User: I have two sequences, and I want to learn what makes a nanobody better against this target.
The target, molybdopterin-synthase adenylyltransferase from Burkholderiales: MKDLEHEASGNVFPGDLRERVSRQMILRELGEKGQAAISSAHFLVIGAGGLGSPAILYLAAAGAGTITVVDADTVSVSNLSRQILHTTSTVNVNKAKSAAIAVERLNPHCRIIPVPEFADAVKLKALVKNVDVILDCTDNLATRIAVSRAAHDAGKPLVFASAVRFSGQLTVFDPSVPESPCFECIFEEDDPGNDVKAAAVGVFSSVTGIVGTLQATEALKIAAGIGSTLCGRMLFIDALNMQFDTIKVKRRKRCPVCGERH
The starting nanobody: DVQLVESGGGLVQPGGSLRLSCAASESIESISFLAWYRQGPGEQRELVAVIAADGMKIYADSVKGRFTISRDNAKNMVYLLMSNLRPEDTAVYYCNRLNRPPWGQGTQVTVSS

Structure prediction before any mutation:
Amino acid sequence: MKDLEHEASGNVFPGDLRERVSRQMILRELGEKGQAAISSAHFLVIGAGGLGSPAILYLAAAGAGTITVVDADTVSVSNLSRQILHTTSTVNVNKAKSAAIAVERLNPHCRIIPVPEFADAVKLKALVKNVDVILDCTDNLATRIAVSRAAHDAGKPLVFASAVRFSGQLTVFDPSVPESPCFECIFEEDDPGNDVKAAAVGVFSSVTGIVGTLQATEALKIAAGIGSTLCGRMLFIDALNMQFDTIKVKRRKRCPVCGERH
Amino acid sequence: DVQLVESGGGLVQPGGSLRLSCAASESIESISFLAWYRQGPGEQRELVAVIAADGMKIYADSVKGRFTISRDNAKNMVYLLMSNLRPEDTAVYYCNRLNRPPWGQGTQVTVSS
């Protein structure tokens, strides 16, 4: 364990970390304060696949303090066209462990904690307690519901996204914002249309790159306390026609998760 | 561009049901997002529901649990099944490619006893 506190009395960014993050740290909106917040933040990423790959890589490159990555699956050749965390050399390695290898090569200042397990409700409840921002990079409805409930119950901001074919959707659910919707305010729990997987219907490979990178962008802004997030809005991405639109989304007063609480 | 024509509106009593239809002039299979909007008297047009090409659906708070959007790519149709209708659902309903002109004529829904 590197003791950054011993190095940071007059140097907040030890080793080559200052140089590594210098290009974003000069942004007036971020500065040293915002970068320090990113470098001390703990991100929880559920899924190390098509969305998780660009999200994890950009969190790490941006100087994220700690990333916990949860994925029970192993790397297959069919993943390699879009899951850029993984390479031919990590085929048959657990995806969370493969992510750790990639992050250690990319930015050794970023602590990566691989969790090679399925993200069920019990596991998620334990994991969300000590993180600052959660990214849902999963592709199935049951897990999205479990992640959303765990994040809400723990009072943690959640960056949700989905990508299938040429389409992407992205939003932030933030329990600290009184008007914030949650996942179940917007999506029906038993609607099979909300459980469509890229493996079944296909996805244009760079679309997961776009959407996962946007997930990282929202997560970094939340951690740094800068800009405005998608909380209260849903971003729709039509990459086939290169069209981007937002709509307002609202908390449902009778939502079984977030409704009628104080 | 694709032309979207709304139909199926009418007069219905509170608690009743109605199904709106939207016919597309071209294939909708590759259209990423299709939506229903509505505009009440003296109000701005508001989003009601969105359906993505992959079947993902999003609803406005005021209609969630009562309305169902669907698409039939083979028939080039989008539908809005409205149930448990309320007087405040009275509006002209429009089908659109997610807030993109041109808008159709819409179809009037009136909920009144």
Where does the nanobody sit?

Advisor: Residues are numbered sequentially along each chain, not by an antibody scheme. The target's site mixes greasy side chains, such as Phe187, Phe236 and Ile247, with charged ones, such as Asp238, Asp245, Glu184 and Lys250. The nanobody covers it with all three CDRs and some framework: Phe33 (CDR1) lies against the target's Phe236 and Ile237, CDR2 runs along Ile186 and Phe187, Arg100 (CDR3) hydrogen-bonds to Gln243, and framework Lys64 reaches Glu184 and Glu188. All of this is modelled: the structures and the effects of substitutions come from computed predictions, and no experiment has confirmed them.

User: Take a design with lysine in place of Gly55, phenylalanine in place of Tyr59 and valine in place of Leu98. What do the old residues do?

Advisor: Gly55 and Tyr59, both in CDR2, make only light contact, with the target's Gly193 and Asn194 and with its Ile186 and Glu188. Leu98 in CDR3 rests on Phe236 and Asp245. The design ranks level with the parent sequence, which stays as it is. Phe59 sits more firmly on Glu188, but Val98 touches its neighbors only lightly, and Lys64 loses its salt bridge with Glu188. Valine is smaller than leucine, so small gains and losses may cancel.

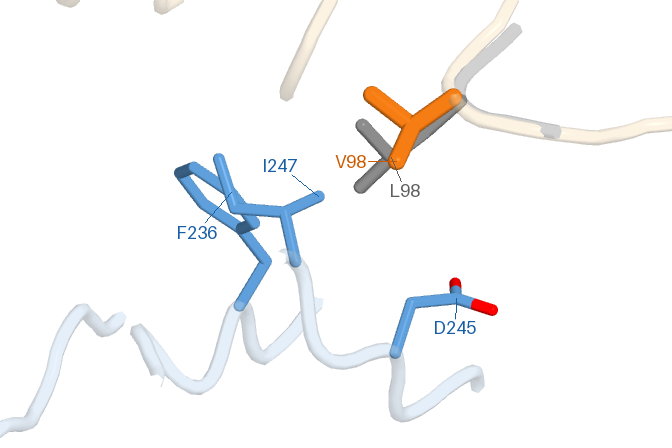
Valine in place of Leu98, near the target's Phe236, Asp245 and Ile247; here and in later close-ups the old side chain is gray, the new one orange and the target's residues blue. Each close-up shows one of several predicted models, with close polar atoms joined by dashes; some don't hold up in repeat predictions, and the text doesn't count them.

User: Next, alanine in place of Ser32, leucine in place of Met56 and methionine in place of Ile58?

Advisor: Ser32 in CDR1 hydrogen-bonds to the target's Asp238. In CDR2, Met56 covers Gln169 and Phe187 and pairs backbone to backbone with Gly193, while Ile58 lies among Ile186, Phe187, Met234 and Phe236. Together the substitutions are predicted to stabilize the complex, and all three enter the parent sequence. Ala32 still touches Asp238 without the hydrogen bond, Leu56 meets Phe187 and Asn194, and Met58 keeps all of its predecessor's partners. The listed contacts don't explain the gain, and it can't be assigned to any one substitution.

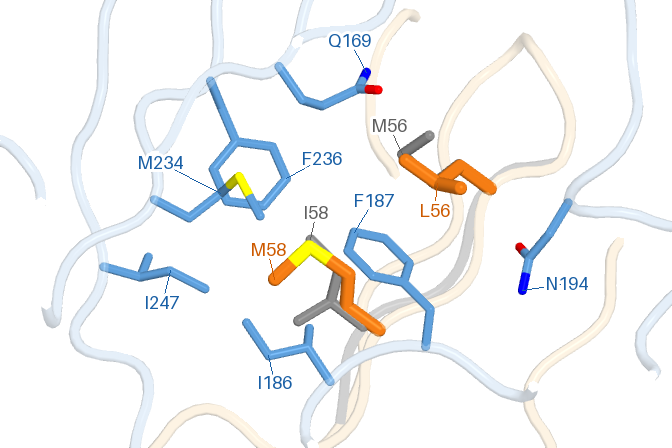
Leucine in place of Met56 and methionine in place of Ile58, beside the target's Ile186, Phe187 and Phe236.

User: What about glycine in place of Ser30, valine in place of Ala32 and isoleucine in place of Leu56?

Advisor: Ser30 in CDR1 grazes the target's Arg165 and Leu240, Ala32 rests on Asp238, and Leu56 on Phe187 and Asn194. The predicted effect is strongly negative, and the parent sequence is kept. The model no longer places the nanobody reliably, so there are no new contacts to read. Branched side chains at 32 and 56 may fit less well, but the three substitutions can't be separated.

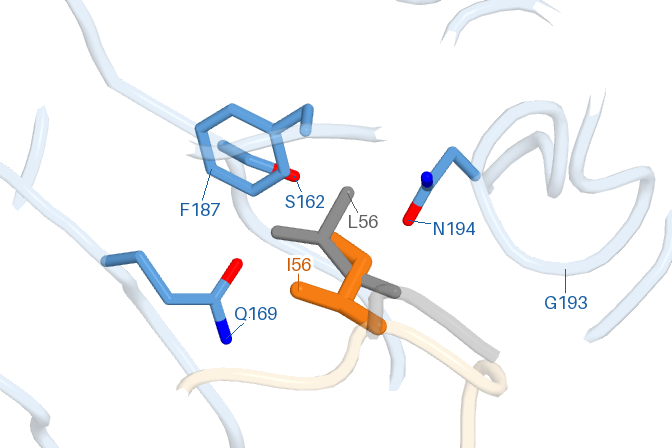
Isoleucine in place of Leu56, near the target's Phe187, Gly193 and Asn194.

User: And tyrosine in place of Arg100, on its own?

Advisor: In the current parent sequence, Arg100 hydrogen-bonds to the target's Gln243 and forms a salt bridge with Asp245. With tyrosine there, the design ranks lower and isn't adopted. Tyr100 only brushes Gln243. The likely reason is charge: tyrosine is neutral and can't replace the salt bridge to Asp245.

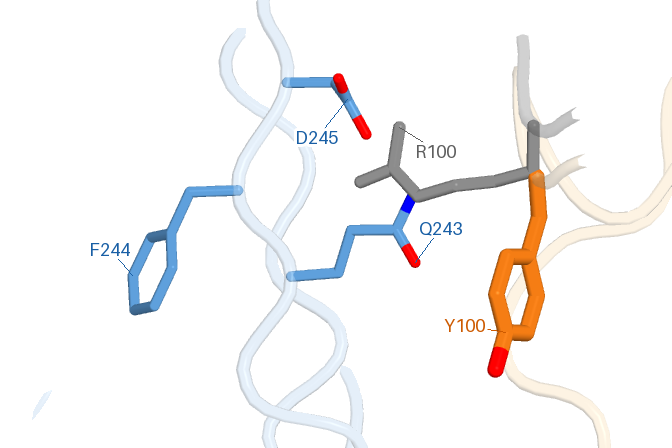
Tyrosine in place of Arg100, near the target's Gln243 and Asp245.

User: Could a larger ring help? Consider tryptophan in place of Phe33, with glutamine in place of Asp54 and serine in place of Gly55.

Advisor: Phe33 lies against the target's Ser167, Gln169, Phe236 and Ile237. Asp54 in CDR2 hydrogen-bonds to Ser162 and touches Val164, and Gly55 makes only slight contact. This design is predicted to destabilize the complex, so the parent sequence stands. Trp33 keeps Phe236 and Ile237 and adds Asp238, but loses Ser167 and Gln169; Gln54 shifts to Arg165, and Ser55 remains marginal. Tryptophan's extra bulk may suit the pocket poorly, though the loss could equally come from position 54.

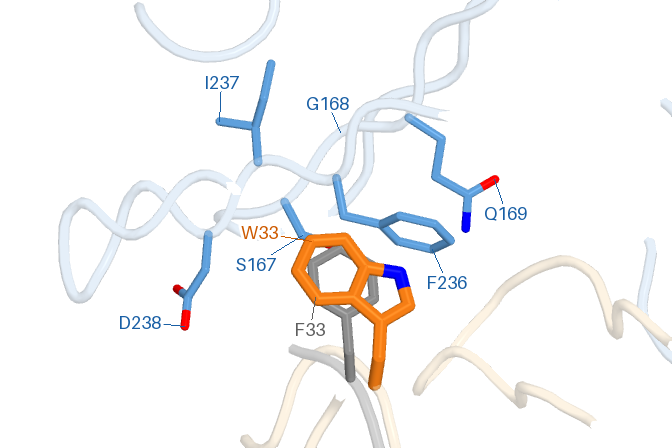
Tryptophan in place of Phe33, beside the target's Phe236, Ile237 and Asp238.

User: Now phenylalanine in place of Tyr59 alone?

Advisor: Tyr59 lies against the target's Glu188. Removing its hydroxyl brings a predicted gain, and Phe59 joins the parent sequence. It keeps Glu188 and adds a backbone-to-backbone hydrogen bond with Ile186; nearby, Lys57 now pairs with Glu188 the same way, and Asp61 meets Lys250. A less polar ring may let this strand settle closer. The same substitution was in the first design, where its companions may have masked it.

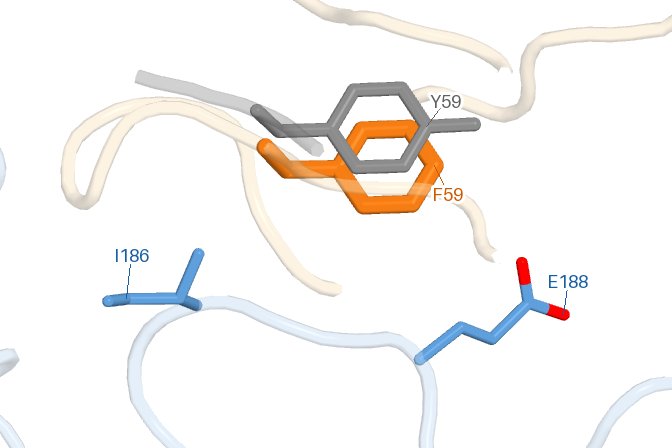
Phenylalanine in place of Tyr59, near the target's Ile186 and Glu188.

User: What does aspartate in place of Gly55 do?

Advisor: Gly55 makes slight contact with the target's Asp191. The predicted effect is close to nil, and the parent sequence doesn't change. Asp55 sits near Asp191, a pairing of like charges that would be expected to repel, but the contact is probably too marginal to matter much.

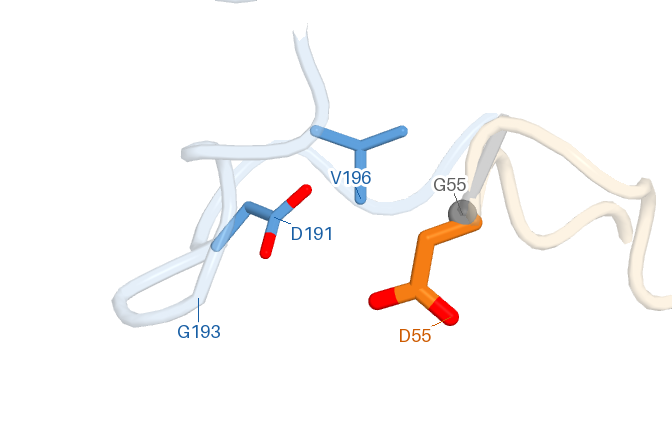
Aspartate in place of Gly55, near the target's Asp191, Gly193 and Val196.

User: Suppose three CDR2 positions return to their starting residues: methionine in place of Leu56, isoleucine in place of Met58 and tyrosine in place of Phe59.

Advisor: Leu56 touches the target's Phe187, Met58 touches Phe187 and Phe236, and Phe59 holds its backbone bond with Ile186 and its contact with Glu188. The reversal ranks lower, so the parent sequence keeps its newer residues. Met56 regains Gln169 and the backbone bond with Gly193, and Ile58 regains Ile186 and Met234, yet Tyr59 loses its backbone bond and Lys57 lets go of Glu188. That fits the preference for phenylalanine at 59 seen in isolation, although 56 and 58 may contribute too.

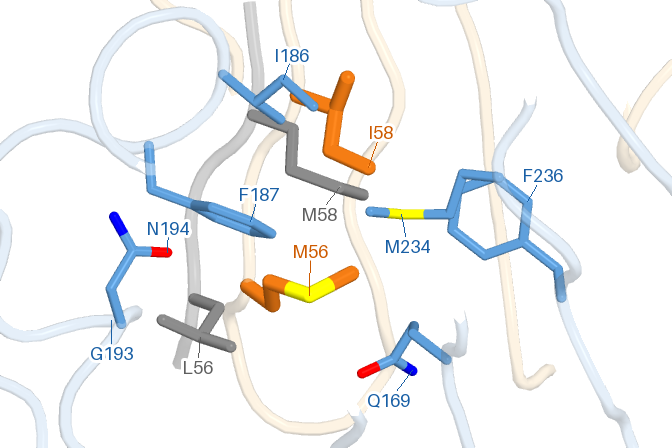
Methionine in place of Leu56 and isoleucine in place of Met58, around the target's Gln169, Phe187 and Phe236.

User: How about threonine in place of Phe33 with asparagine in place of Ala52?

Advisor: Phe33 still covers the target's Ser167, Gln169, Phe236 and Ile237; Ala52 in CDR2 lightly meets Gln169. There is a large predicted loss, and neither substitution is kept. The model finds no dependable placement. Threonine is small and polar, so it probably can't fill the greasy space of a phenyl ring, but asparagine's share is unknown.

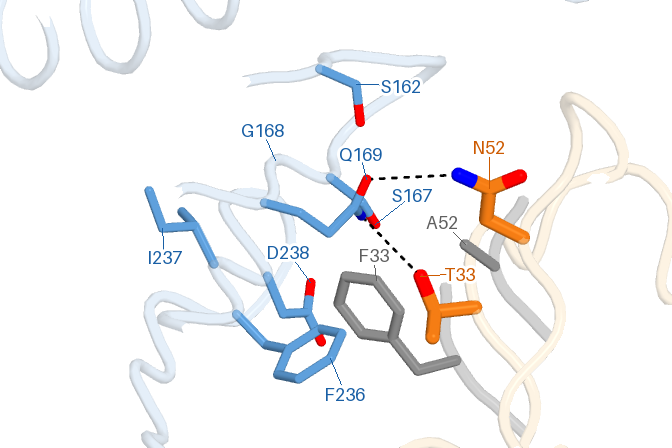
Threonine in place of Phe33 and asparagine in place of Ala52, near the target's Gln169, Phe236 and Ile237.

User: And glutamine in place of Ala53, again with aspartate in place of Gly55?

Advisor: Ala53 in CDR2 only skims the target's Val164, Arg165 and Ser167, and Gly55 skims Asp191. The pair is predicted to stabilize the complex, and both residues pass into the parent sequence. Gln53 lies along Arg165 and hydrogen-bonds to Ser167, Asp55 now grazes Val196, and Leu56 reaches Phe160, while Asp54 gives up its bond to Ser162. Because Asp55 alone changed little, the longer, polar Gln53 is the likelier source of the gain, though it isn't tested by itself.

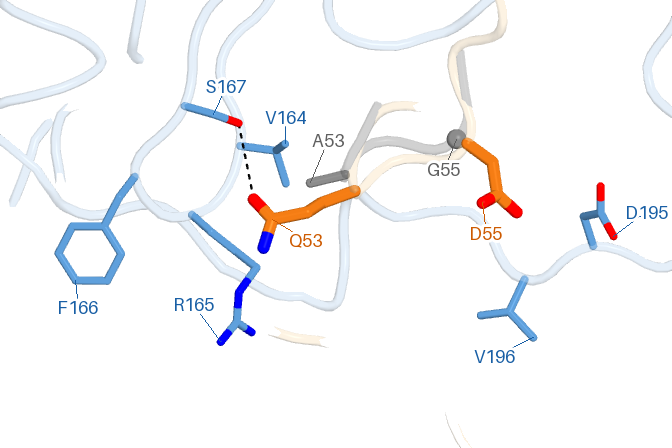
Glutamine in place of Ala53 and aspartate in place of Gly55, near the target's Arg165, Ser167 and Val196.

User: Next, alanine in place of Val50 and leucine in place of Arg100?

Advisor: Val50 in CDR2 rests on the target's Phe236, while Arg100 bonds to Gln243 and Asp245. This design ranks far lower, leaving the parent sequence untouched. Ala50 has no steady contact, Leu100 just grazes Gln243, and Leu56, Lys64 and Leu98 each lose a neighbor. Leucine, like tyrosine before it, lacks the charge to pair with Asp245; alanine's smaller size may add to the loss.

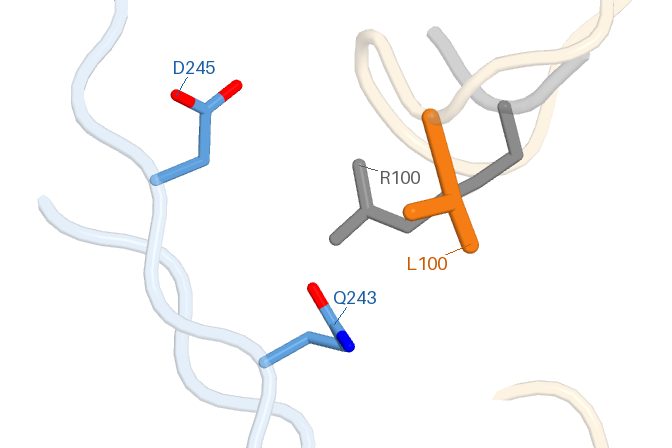
Leucine in place of Arg100, near the target's Gln243 and Asp245.

User: What about serine in place of Glu29?

Advisor: Glu29 in CDR1 lightly touches the target's Arg165. No clear change is predicted, and Glu29 stays. Ser29 touches Arg165 just as lightly. Opposite charges attract, but at this slight a contact the glutamate seems to earn little.

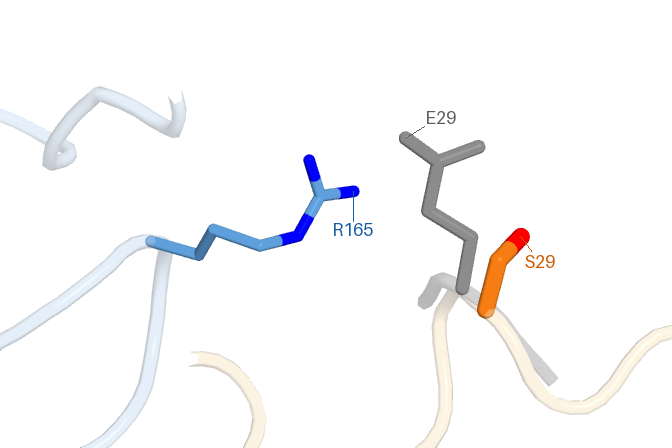
Serine in place of Glu29, near the target's Arg165.

User: Would leucine in place of Phe33 be a gentler change?

Advisor: Phe33's partners are the same four target residues, Ser167, Gln169, Phe236 and Ile237. Even this single substitution is predicted to destabilize the complex severely, and Phe33 is retained. No trustworthy placement emerges. Leucine is greasy but not aromatic, which suggests that the flat ring itself matters here.

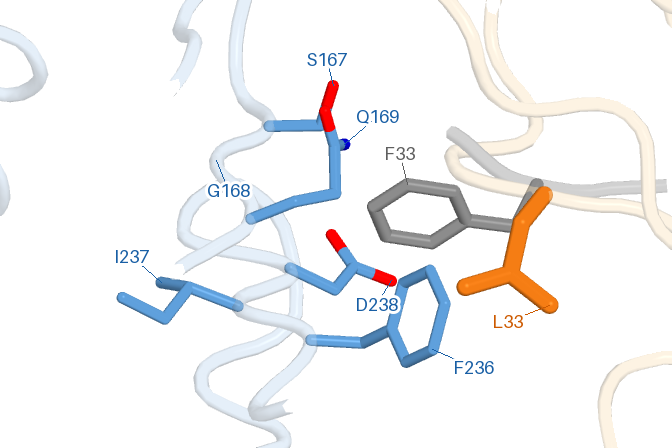
Leucine in place of Phe33, near the target's Gln169, Phe236 and Ile237.

User: Then isoleucine in place of Asp54, tyrosine in place of Leu56 and arginine in place of Leu98?

Advisor: Asp54 touches the target's Val164, Leu56 sits on Phe160 and Phe187, and Leu98 on Phe236 and Ile247. The predicted effect is negative by a wide margin, and the parent sequence holds. Again the nanobody can't be placed with confidence. Putting a charged arginine where leucine met greasy residues is a plausible cause, but the three aren't separated.

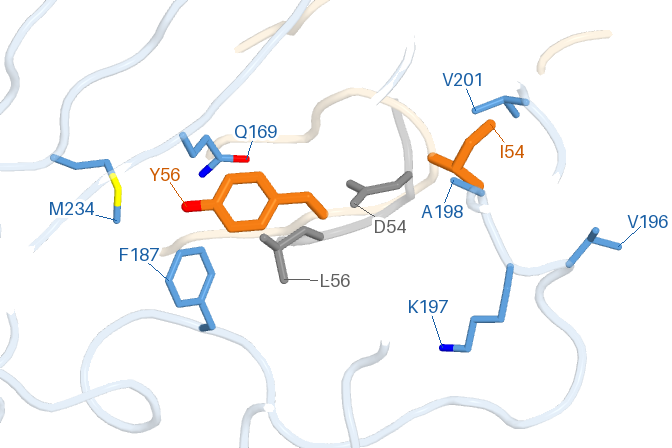
Isoleucine in place of Asp54 and tyrosine in place of Leu56, laid onto the earlier design's pose near the target's Phe187 and Val196.

User: Does lysine in place of Asn99 add anything?

Advisor: Asn99 in CDR3 has no steady contact with the target. The design ranks about even with the parent sequence, so Asn99 remains. Lys99 does gain contacts, lying on Asp245 and Ile247 and hydrogen-bonding to the backbone of Thr246. Why these bring no predicted gain isn't clear from the contacts; exposure to water may offset them.

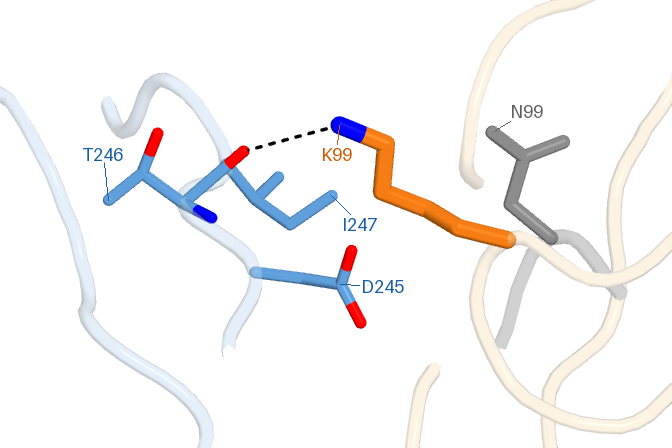
Lysine in place of Asn99, near the target's Asp245, Thr246 and Ile247.

User: And aspartate in place of Ser30?

Advisor: Ser30 lightly touches the target's Arg165. The predicted effect is again negligible, and Ser30 is kept. Asp30 forms a salt bridge with Arg165, as opposite charges can, but Leu56 loses Phe160, which may cancel the benefit.

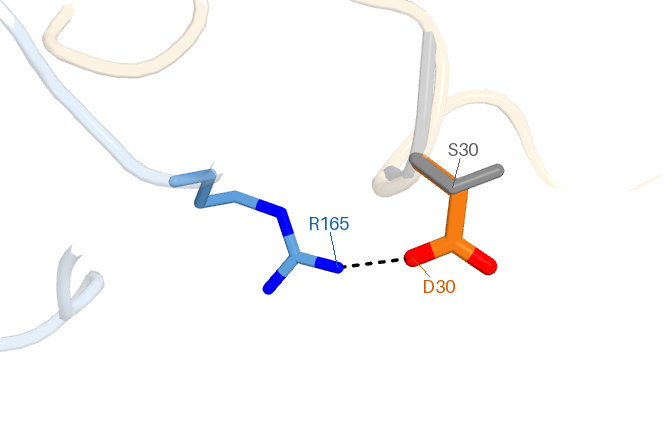
Aspartate in place of Ser30, near the target's Arg165.

User: Which sequence ranks highest overall?

Advisor: The parent sequence as it now stands, with Ala32, Gln53, Asp55, Leu56, Met58 and Phe59. It ranks far above the starting nanobody, and its modelled interface is confident, though real binding remains unknown.
The final nanobody: DVQLVESGGGLVQPGGSLRLSCAASESIESIAFLAWYRQGPGEQRELVAVIAQDDLKMFADSVKGRFTISRDNAKNMVYLLMSNLRPEDTAVYYCNRLNRPPWGQGTQVTVSS

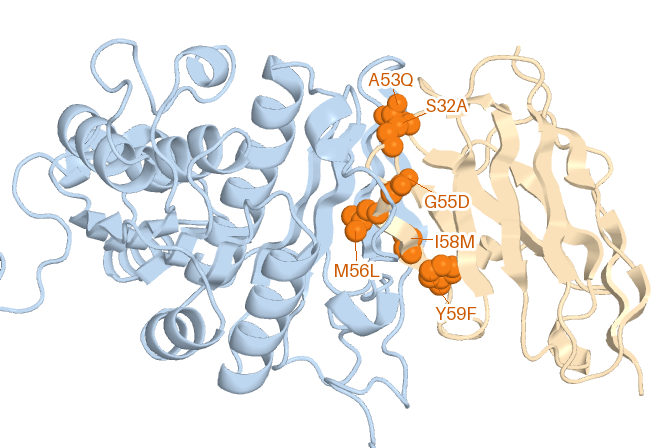
The whole final complex, with the target pale blue, the nanobody pale orange and the side chains that differ from the start shown as orange spheres.

User: So what does this target want from a binder?

Advisor: The predictions favor an aromatic anchor, a greasy CDR2 and well-placed charges at the edge.

Phe33 is the clearest anchor, against the target's Phe236 and Ile237: leucine alone costs a great deal, and the designs carrying threonine or tryptophan also rank lower. Arg100 should stay positive to pair with Asp245, since tyrosine alone is worse and leucine fares badly alongside Ala50.

In CDR2, phenylalanine is favored over tyrosine at 59. Leu56 and Met58 belong to favored combinations, but their separate shares are unknown; isoleucine or tyrosine at 56 appears only in designs that fall sharply. Gln53 probably helps through Arg165 and Ser167, with Asp55 tolerated. Val50 and Leu98 offer greasy contact with Phe236, and arginine at 98 looks risky, though it is tested only in company. Lys64 and Asp61 face target residues of opposite charge, Glu189 and Lys250, and are sensible to keep, though neither is ever varied.

What to avoid is shrinking or replacing the ring at 33 and removing the charge at 100. Nor is a new contact a gain in itself: at the edge, Asp30 and Lys99 both add bonds to the target without a predicted benefit.